# Reading a nanobody interface on an excisionase-family DNA-binding domain

The target is the excisionase-family DNA-binding domain from Roseovarius.

Target sequence: MMNSKRKKVFFSIKEVADTLGVNERTVRRWITVGDLSGHRVGRQWRISLQDIEAFLSERYSRAHATSAKVLFWNV

Starting nanobody: EVQLLESGGGLVQPGGSLRLSCAASGRTFSLKIMAWFRQAPGKERELVSEILLFGSTKYADSVKGRFTISRDNSKNTLYLQMNSLKPEDTAVYYCNAFRFTDDGSDDYWGQGTLVTVSS

Predicted complex (target, then binder):
Amino acid sequence: MMNSKRKKVFFSIKEVADTLGVNERTVRRWITVGDLSGHRVGRQWRISLQDIEAFLSERYSRAHATSAKVLFWNV
Amino acid sequence: EVQLLESGGGLVQPGGSLRLSCAASGRTFSLKIMAWFRQAPGKERELVSEILLFGSTKYADSVKGRFTISRDNSKNTLYLQMNSLKPEDTAVYYCNAFRFTDDGSDDYWGQGTLVTVSS
């Protein structure tokens, strides 16, 4: 019986962009400004699953950092 | 767009259990983080639990060991299993979903479901 599952350890910039639903340029910007960690191997970026999860958690926390007053207004 | 609808709230005695559901509809494939928040009367809304795209979870210290967040992508549904409920868990519970954009992010919120823990 063939193994039907393979664990992905590293992502390319294109794969991160596809996964998060953003442009590759956006992922490159995140790396340039230091929000998303990764490293180069030759001509390609390698971004670990742990790097993506840390980025997700940090971005979510930042989006709700002022959430002590998360307001739903109808004006 | 995305719509979120919570259900499963109600009145329960201390020590009891409830399971909340949040049904997501619309462009649900774009949602990367889902979470439960709660807001008790006179208090600010607080994060209860979150589940990340790859399945990692986080919990507020006050609910660790008692609450379990889960997500069924085939049903586009988020769950919160709440065990060993205490009066201080009384709140309106809100489902939150989150997606990234090139310029930031979009949040989606449900209308909330009331949980009352009282003898």

Every structure and every outcome below comes from computer modelling; nothing here has been tested at the bench.

## 1. Phe98 to Leu

The first edit is in CDR3 of the nanobody. Phe98 lies against the target's Tyr60, Ala63 and His64, and leucine replaces its ring with a smaller, aliphatic side chain. The variant is predicted to bind worse than the starting design, which therefore remains the template, the running best that each new variant is built on and compared with. Leu98 still touches Tyr60 and Ala63 but loses His64, although the binder's Asn96 picks up a hydrogen bond to that histidine. The likely cost is the aromatic surface that Phe98 offers to Tyr60 and His64.

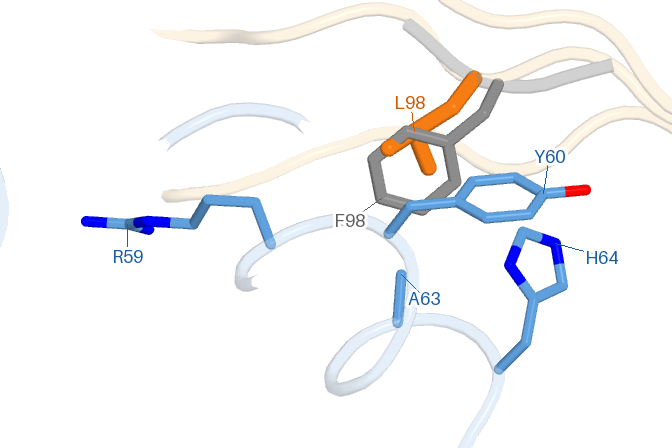
Close-up of Phe98 to Leu, with the old side chain in gray, the new one in orange and the target's Arg59, Tyr60, Ala63 and His64 in blue. In every panel, a dashed line is a polar contact in that particular model; the text follows the consensus of the predictions, so the two can differ.

## 2. Asp102 to Val

Asp102, also in CDR3, is a polar anchor. It hydrogen-bonds to Thr26 and to the backbone of Asn23 on the target, its own backbone bonds to Arg29, and it rests against Val22 and Asn23. Valine keeps some bulk but has no charge or polar group. This variant underperforms the template in silico, so Asp102 stays. Val102 makes only slight contact with the target, and the whole pose shifts. New contacts from Lys32 and Leu53 to the target's Leu56 do not make up the difference. The probable reason is polarity: valine's side chain cannot form the hydrogen bonds that aspartate makes here.

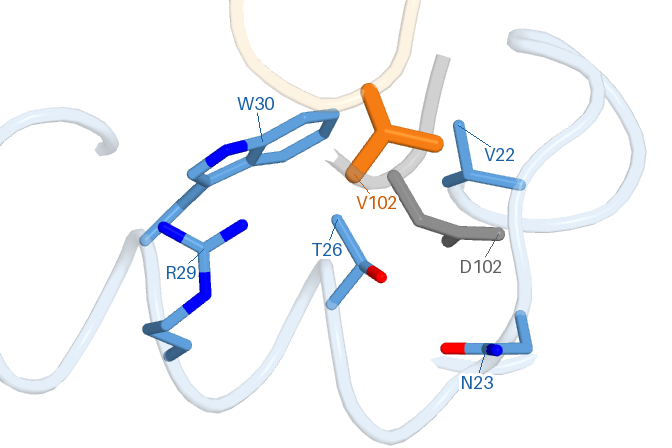
Close-up of Asp102 to Val, with the target's Val22, Asn23, Thr26, Arg29 and Trp30.

## 3. Ser105 to Gly

Ser105 sits further along CDR3 and only grazes the target's Ala63. Glycine removes its small side chain altogether. The modelled interaction is about as strong as before, and the template is unchanged. Gly105 has no lasting contact with the target, while Glu50 gains a hydrogen bond to Ser57 and Asp107 settles against His64. A side chain that contributes so little can probably be lost at little cost.

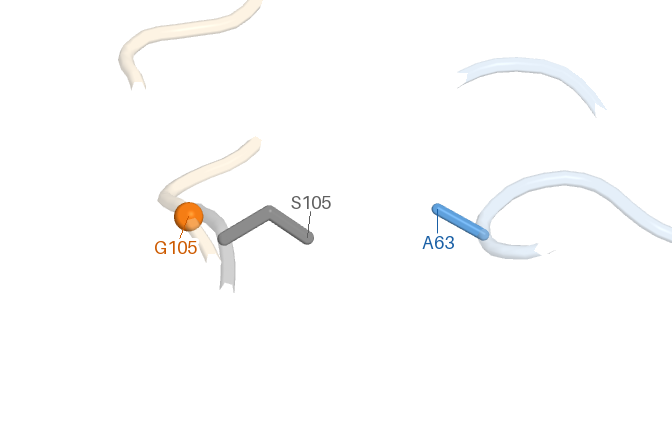
Close-up of Ser105 to Gly, with the target's Ala63.

## 4. Phe98 to Arg

Here Phe98, in its place against Tyr60, Ala63 and His64, becomes arginine, which is long and positively charged. The variant is a much poorer predicted binder than the template. The model gives no dependable placement for it, so there are no new contacts to interpret. A plausible reading is that a charged side chain is poorly suited to a spot where an aromatic ring had been resting on Tyr60 and Ala63.

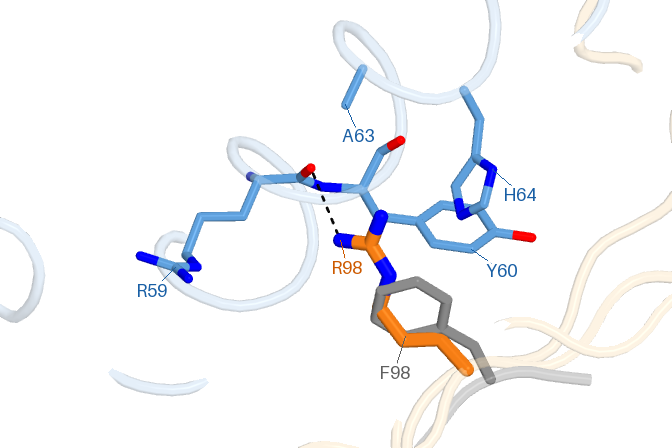
Close-up of Phe98 to Arg, with the target's Arg59, Tyr60, Ala63 and His64.

## 5. Phe54 to Arg, with Phe98 to Asp

Two aromatic residues change together. Phe54 in CDR2 reaches a greasy patch of the target formed by Phe11, Leu49 and Ile52, while Phe98 covers Tyr60, Ala63 and His64. One becomes positively charged and the other negatively charged. The pair is expected to reduce affinity severely, and neither edit is kept. Again the model cannot place the variant reliably. Putting charge on two largely hydrophobic contacts is a likely cause, but the edits were not separated, so neither can be blamed alone.

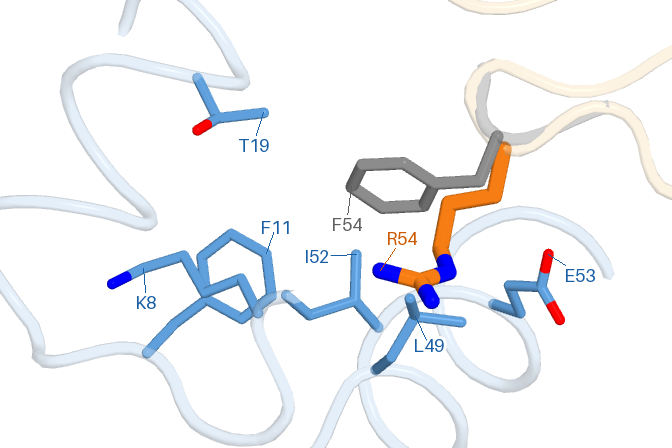
Close-up of Phe54 to Arg, with the variant laid onto the earlier design's pose and the target's Lys8, Phe11, Thr19, Leu49, Ile52 and Glu53.

## 6. Leu53 to Pro

Leu53, next to Phe54 in CDR2, makes only light contact with the target's Thr19, Leu20 and Leu56. Proline is smaller and more rigid. This variant outperforms the template in silico, and Pro53 is carried forward. Pro53 now rests on Leu20, and the pose shifts around it. Leu31 gains contact with Leu20 and Gly21, and Phe54 with Val16. In exchange, Lys32 gives up its hydrogen bond to the backbone of Thr19 and its contact with Leu20, and Ile33 leaves Leu56. The added hydrophobic contact may help, but with gains and losses on both sides the contacts do not settle the matter.

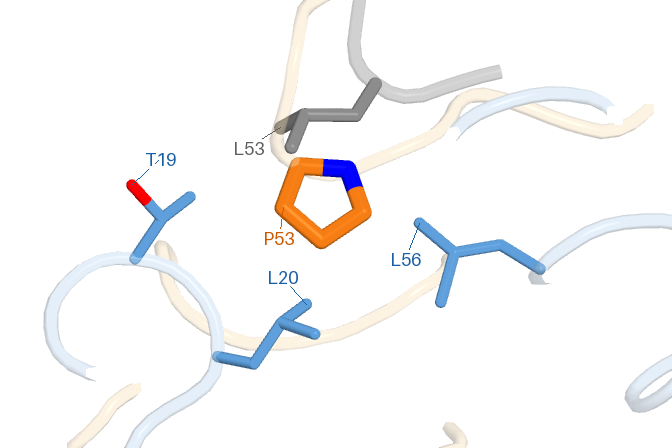
Close-up of Leu53 to Pro, with the target's Thr19, Leu20 and Leu56.

## 7. Ser56 to Asp

At the end of the same loop, Ser56 hydrogen-bonds to the target's Glu53 and also touches Trp73. Aspartate adds a negative charge. The variant is predicted to bind worse, so the template keeps serine. Asp56 ends up close to Glu53, the pose moves, and Phe54 loses Val16. Repulsion between two negative charges is the simplest explanation.

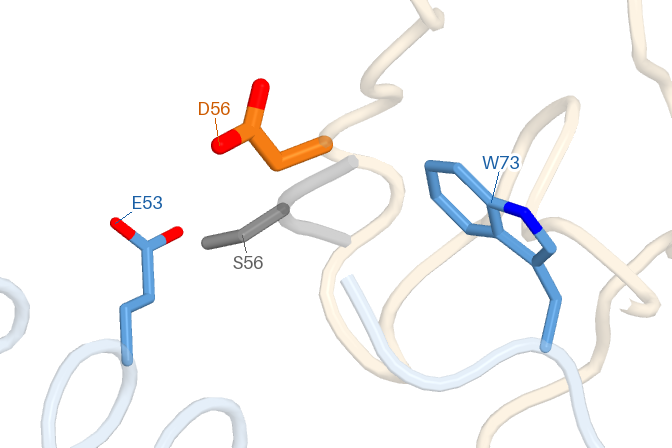
Close-up of Ser56 to Asp, with the target's Glu53 and Trp73.

## 8. Lys58 to Tyr, with Asp107 to Lys

Lys58, in CDR2, hydrogen-bonds to the target's Ser57. Asp107, in CDR3, hydrogen-bonds to His64 and lies against it. The first becomes aromatic, and the second has its charge reversed. Together they give a far weaker modelled interaction, and both are dropped. Tyr58 finds no stable partner. Lys107 bonds instead to the backbone of Ala63, leaving His64. The pose shifts, and Leu31 loses Leu20 and Gly21. The loss of two polar contacts probably matters, though the share owed to each edit is unknown.

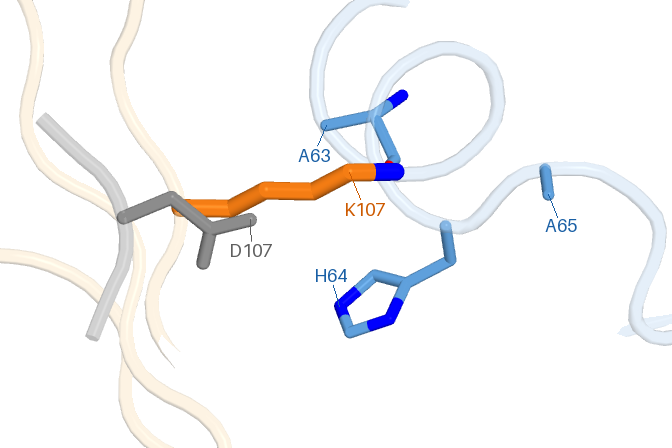
Close-up of Asp107 to Lys, with the target's Ala63, His64 and Ala65.

## 9. Phe54 to Tyr

In the current template, Phe54 touches seven target residues: Phe11, Val16, Thr19, Leu20, Leu49, Ile52 and Leu56. Tyrosine keeps the ring and adds a hydroxyl group. The prediction barely distinguishes this variant from the template, which stays as it is. Tyr54 keeps five of those contacts, losing Val16 and Leu20. Nearby, Ile33 gains Leu56 as Leu52 gives it up. Retaining an aromatic ring of similar size is probably why the change is tolerated.

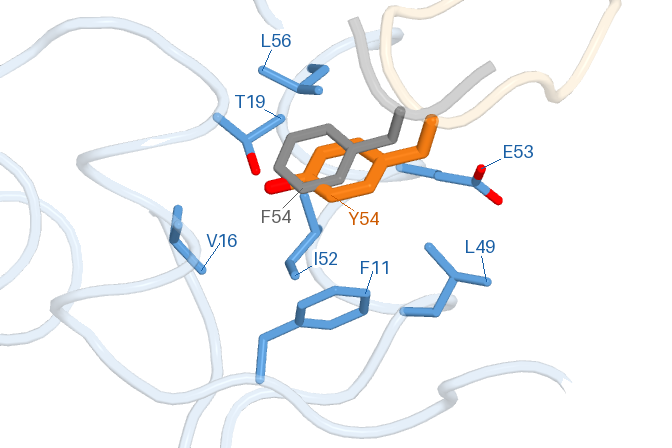
Close-up of Phe54 to Tyr, with the target's Phe11, Val16, Thr19, Leu49, Ile52, Glu53 and Leu56.

## 10. Asp102 to Asn, with Asp107 to Lys

Asp102 still holds its hydrogen bonds to Asn23, Thr26 and Arg29, and Asp107 its bond to His64. Asparagine is close to aspartate in size but uncharged, while lysine again reverses the charge at 107. The double variant is a poorer predicted binder, and the template keeps both aspartates. Asn102 preserves most of the old bonds, whereas Lys107 merely brushes Ala63. The pose also shifts, with Phe98 leaving His64 and Phe54 leaving Val16. The visible damage is greater around 107, which hints that the lost His64 bond matters, but the pairing leaves this open.

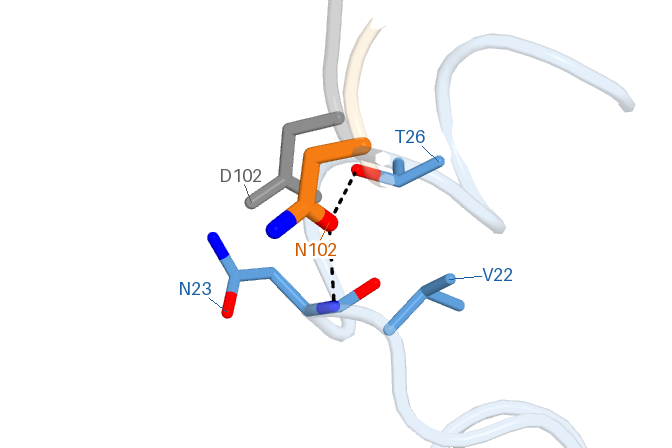
Close-up of Asp102 to Asn, with the target's Val22, Asn23 and Thr26.

## 11. Leu52 to Ile

Leu52, in CDR2, rests on the target's Glu53 and Leu56. Isoleucine has the same size and greasiness but a different branching. Even so, the variant is expected to reduce affinity greatly, and Leu52 is retained. Ile52 touches the same two residues. The changes lie elsewhere: the pose shifts, Lys32 returns to Thr19 and Leu20, Leu31 leaves Leu20 and Gly21, and Phe54 leaves Val16. The direct contacts do not explain so large a drop.

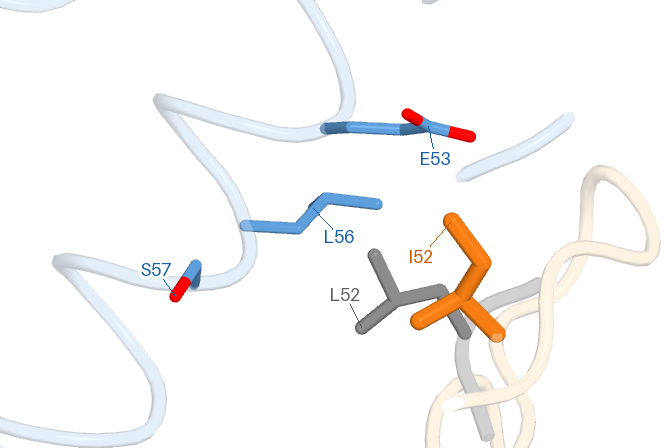
Close-up of Leu52 to Ile, with the target's Glu53, Leu56 and Ser57.

## 12. Leu31 to Gln

Leu31, in CDR1, lies on the target's Leu20 and Gly21. Glutamine is of similar length but polar. The variant is predicted to bind better than the template, so Gln31 joins Pro53 in the new one. Gln31 keeps Leu20 and Gly21, adds Thr19, and hydrogen-bonds to the backbone of Asp18. Asp102 loses some of its contact with Val22 and Asn23. The gain plausibly comes from a side chain that can satisfy a polar backbone group while still covering its neighbors.

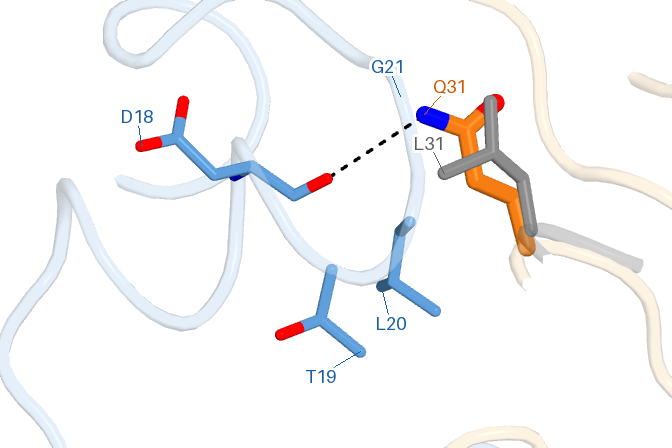
Close-up of Leu31 to Gln, with the target's Asp18, Thr19, Leu20 and Gly21.

## 13. Glu50 to Tyr, with Leu52 to Val

Both edits fall in CDR2. Glu50 hydrogen-bonds to the target's Ser57, and Leu52 touches Glu53 and Leu56. Tyrosine brings an aromatic ring, and valine trims the neighboring side chain. The modelled interaction gets stronger, and both edits enter the template. Tyr50 now lies against Tyr60 and Trp73, while Val52 keeps Leu56 alone. Leu47 gains Tyr60 and Phe100 gains Leu20, though Phe54 loses Leu49 and Asn96 its packing on Tyr60. An aromatic residue beside two target aromatics is a reasonable source of the gain, but valine's part was never isolated.

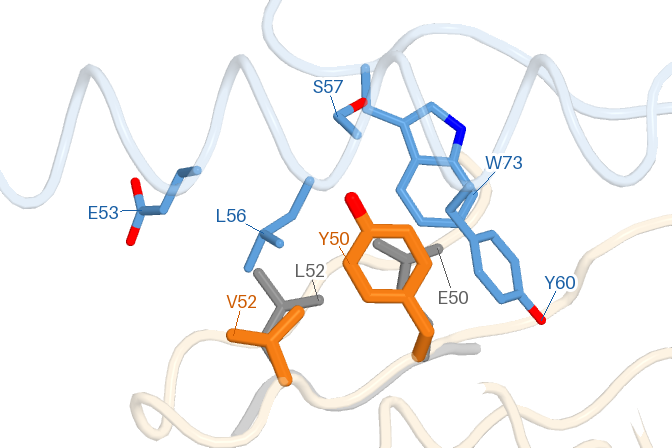
Close-up of Glu50 to Tyr and Leu52 to Val, with the target's Glu53, Leu56, Ser57, Tyr60 and Trp73.

## 14. Gln31 to Ile, with Phe54 to Trp

Gln31 holds the backbone of Asp18 and covers Leu20 and Gly21. Phe54 sits among Phe11, Val16, Thr19, Leu20, Ile52 and Leu56. Isoleucine removes the polar group at 31, and tryptophan enlarges the ring at 54. This pair falls far below the template in silico, and neither edit is kept. Ile31 has no stable contact. Trp54 gains Leu49 and a hydrogen bond to Glu53 but loses Phe11, Val16 and Leu20. Losing the polar contact at 31 and overfilling the site at 54 could both contribute; the model cannot apportion the blame.

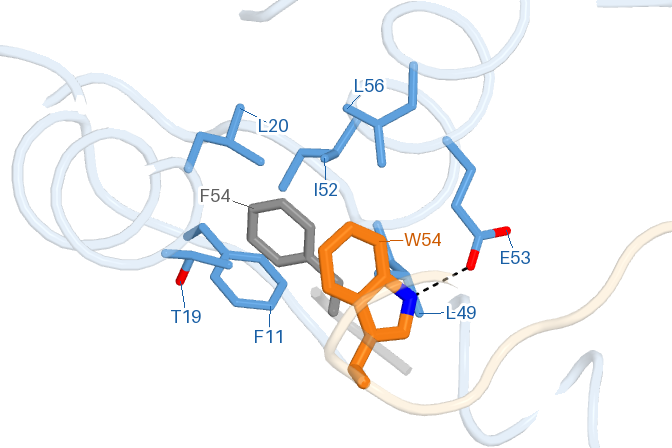
Close-up of Phe54 to Trp, with the target's Phe11, Thr19, Leu20, Leu49, Ile52, Glu53 and Leu56.

## 15. Tyr50 to Trp, with Asp107 to Tyr

Tyr50 rests on Tyr60 and Trp73, and Asp107 bonds to His64. Both positions receive larger aromatic side chains. The variant is predicted to bind worse, leaving the template unchanged. Trp50 actually touches more of the target, adding Leu56 and Ser57, and Arg45 and Leu47 gain backbone bonds to Leu71. Tyr107 still touches His64 but no longer hydrogen-bonds to it, and Phe98 loses that histidine. The missing polar bond may outweigh the extra surface, though the two edits remain entangled.

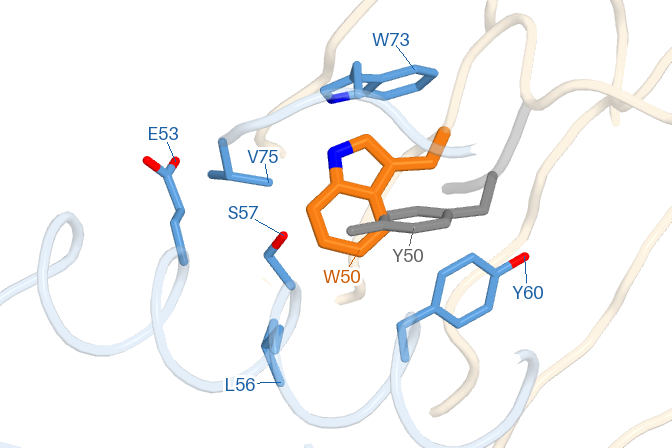
Close-up of Tyr50 to Trp, with the target's Glu53, Leu56, Ser57, Tyr60, Trp73 and Val75.

## 16. Phe98 to Ile

Phe98 is still against Tyr60, Ala63 and His64 when isoleucine, aliphatic and branched, takes its place. The variant is a far poorer predicted binder, so phenylalanine stays. Ile98 reaches only Tyr60. Further off, Gln31 loses its bond to Asp18, and Phe100 loses Trp30 and Phe55. As with leucine, the missing aromatic ring is the likely root of the problem.

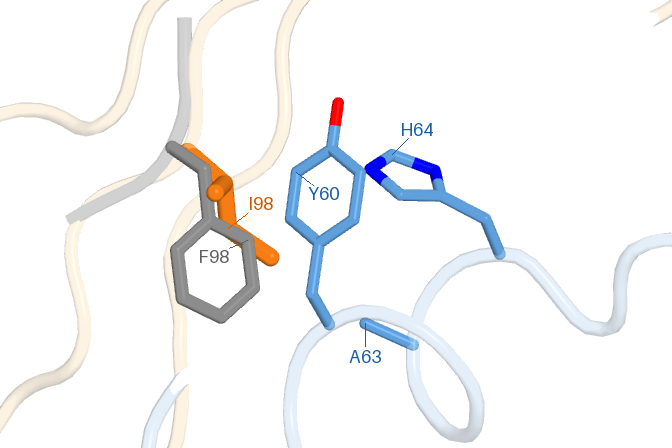
Close-up of Phe98 to Ile, with the target's Tyr60, Ala63 and His64.

## 17. Gln31 to Gly, with Ile33 to Leu

Both edits are in CDR1. Gln31 bonds to the backbone of Asp18 and covers Leu20 and Gly21, while Ile33 touches Tyr60. Glycine strips away the side chain at 31; leucine is a close relative of isoleucine. The pair is expected to reduce affinity, and the template holds. Gly31 scarcely meets Thr19 and Leu20, while Leu33 keeps Tyr60. Phe100 loses Leu20 and Trp30, and Val52 loses Leu56. Loss of glutamine's polar side chain is the more visible change, but the result belongs to the pair.

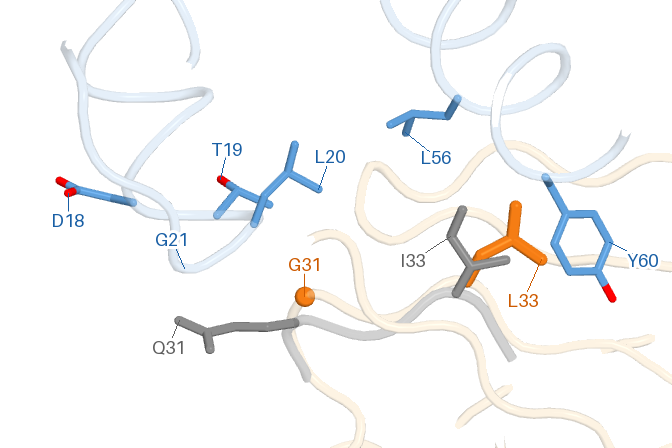
Close-up of Gln31 to Gly and Ile33 to Leu, with the target's Asp18, Thr19, Leu20, Gly21, Leu56 and Tyr60.

## 18. Phe98 to Gln

Glutamine now replaces Phe98 at its site on Tyr60, Ala63 and His64, exchanging a ring for a flexible polar chain. The modelled interaction becomes much weaker, and the edit is set aside. Gln98 keeps Tyr60 and forms a hydrogen bond to His64, but Ala63 is lost. One new polar bond apparently does not replace the aromatic contact.

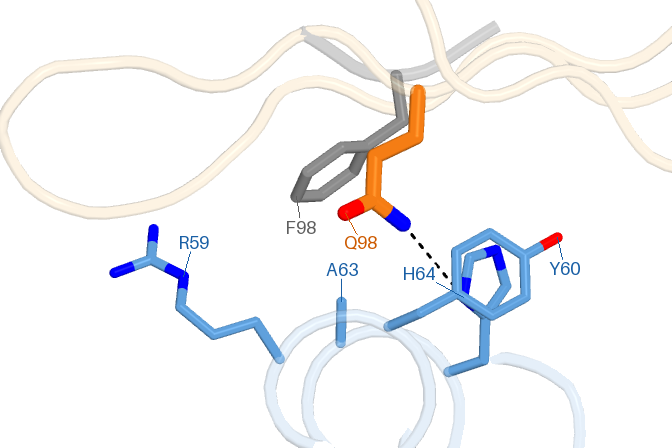
Close-up of Phe98 to Gln, with the target's Arg59, Tyr60, Ala63 and His64.

## 19. Lys58 to Val, with Phe98 to His

Lys58 lies along the target's Trp73 and Asn74, and Phe98 keeps its usual three partners. Valine is shorter and uncharged; histidine is polar but still aromatic. This variant comes out roughly level with the template, which is not replaced. Val58 touches Trp73 only lightly, and His98 keeps Tyr60 alone. Leu47 also loses Tyr60, and Phe100 loses Phe55. Histidine's aromatic ring may explain why position 98 tolerates it, although a compensating effect from Val58 cannot be excluded.

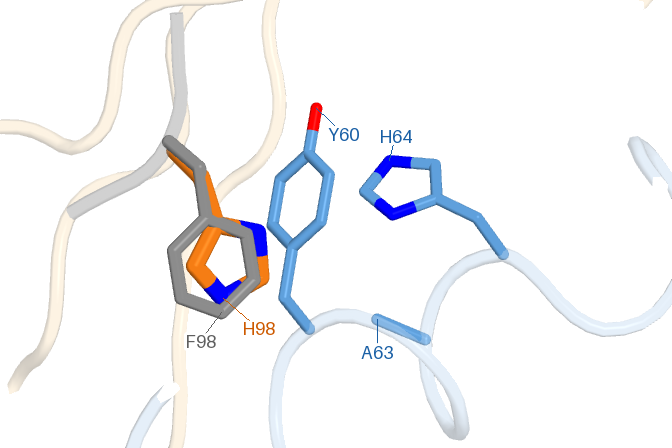
Close-up of Phe98 to His, with the target's Tyr60, Ala63 and His64.

## The best design

The best design is the template that emerged from variant 13. It carries Gln31, Tyr50, Val52 and Pro53, and it is predicted to bind far better than the starting nanobody.

Final nanobody: EVQLLESGGGLVQPGGSLRLSCAASGRTFSQKIMAWFRQAPGKERELVSYIVPFGSTKYADSVKGRFTISRDNSKNTLYLQMNSLKPEDTAVYYCNAFRFTDDGSDDYWGQGTLVTVSS

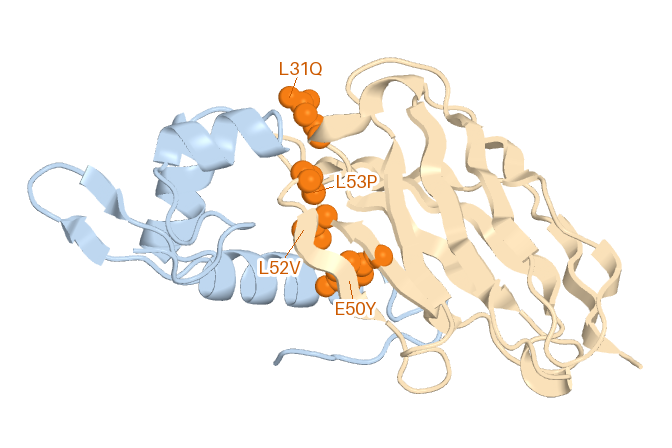
The whole final complex, with the target in pale blue, the binder in pale orange and the side chains that differ from the start shown as orange spheres.

## What this target wants from a binder

The predictions favor an aromatic residue at binder position 98, facing the target's Tyr60, Ala63 and His64. Phenylalanine is the safest choice. Leucine, isoleucine, glutamine and arginine all fare worse on their own, and histidine holds level only alongside Val58.

Position 54 also favors a ring, set into the hydrophobic patch around Phe11, Ile52 and Leu56. Phenylalanine and tyrosine look equivalent. Arginine and tryptophan appear only in failing pairs, so the case against them is less certain.

Position 31 suits glutamine, which can reach the backbone of Asp18; the pairs that remove it are predicted to be worse. Tyrosine at 50, beside Tyr60 and Trp73, arrived together with Val52, so their shared benefit cannot be divided. Isoleucine at 52 is best avoided, for reasons the contacts do not reveal. Proline at 53 is favored over leucine.

Polar anchors deserve protection. Asp102 serves Asn23, Thr26 and Arg29, and valine there is costly. Asp107 serves His64, and every variant that replaces it is predicted to be worse, though always with a second edit present. Ser56 suits Glu53, where another negative charge should be avoided. Position 105 seems free to change, at least to glycine.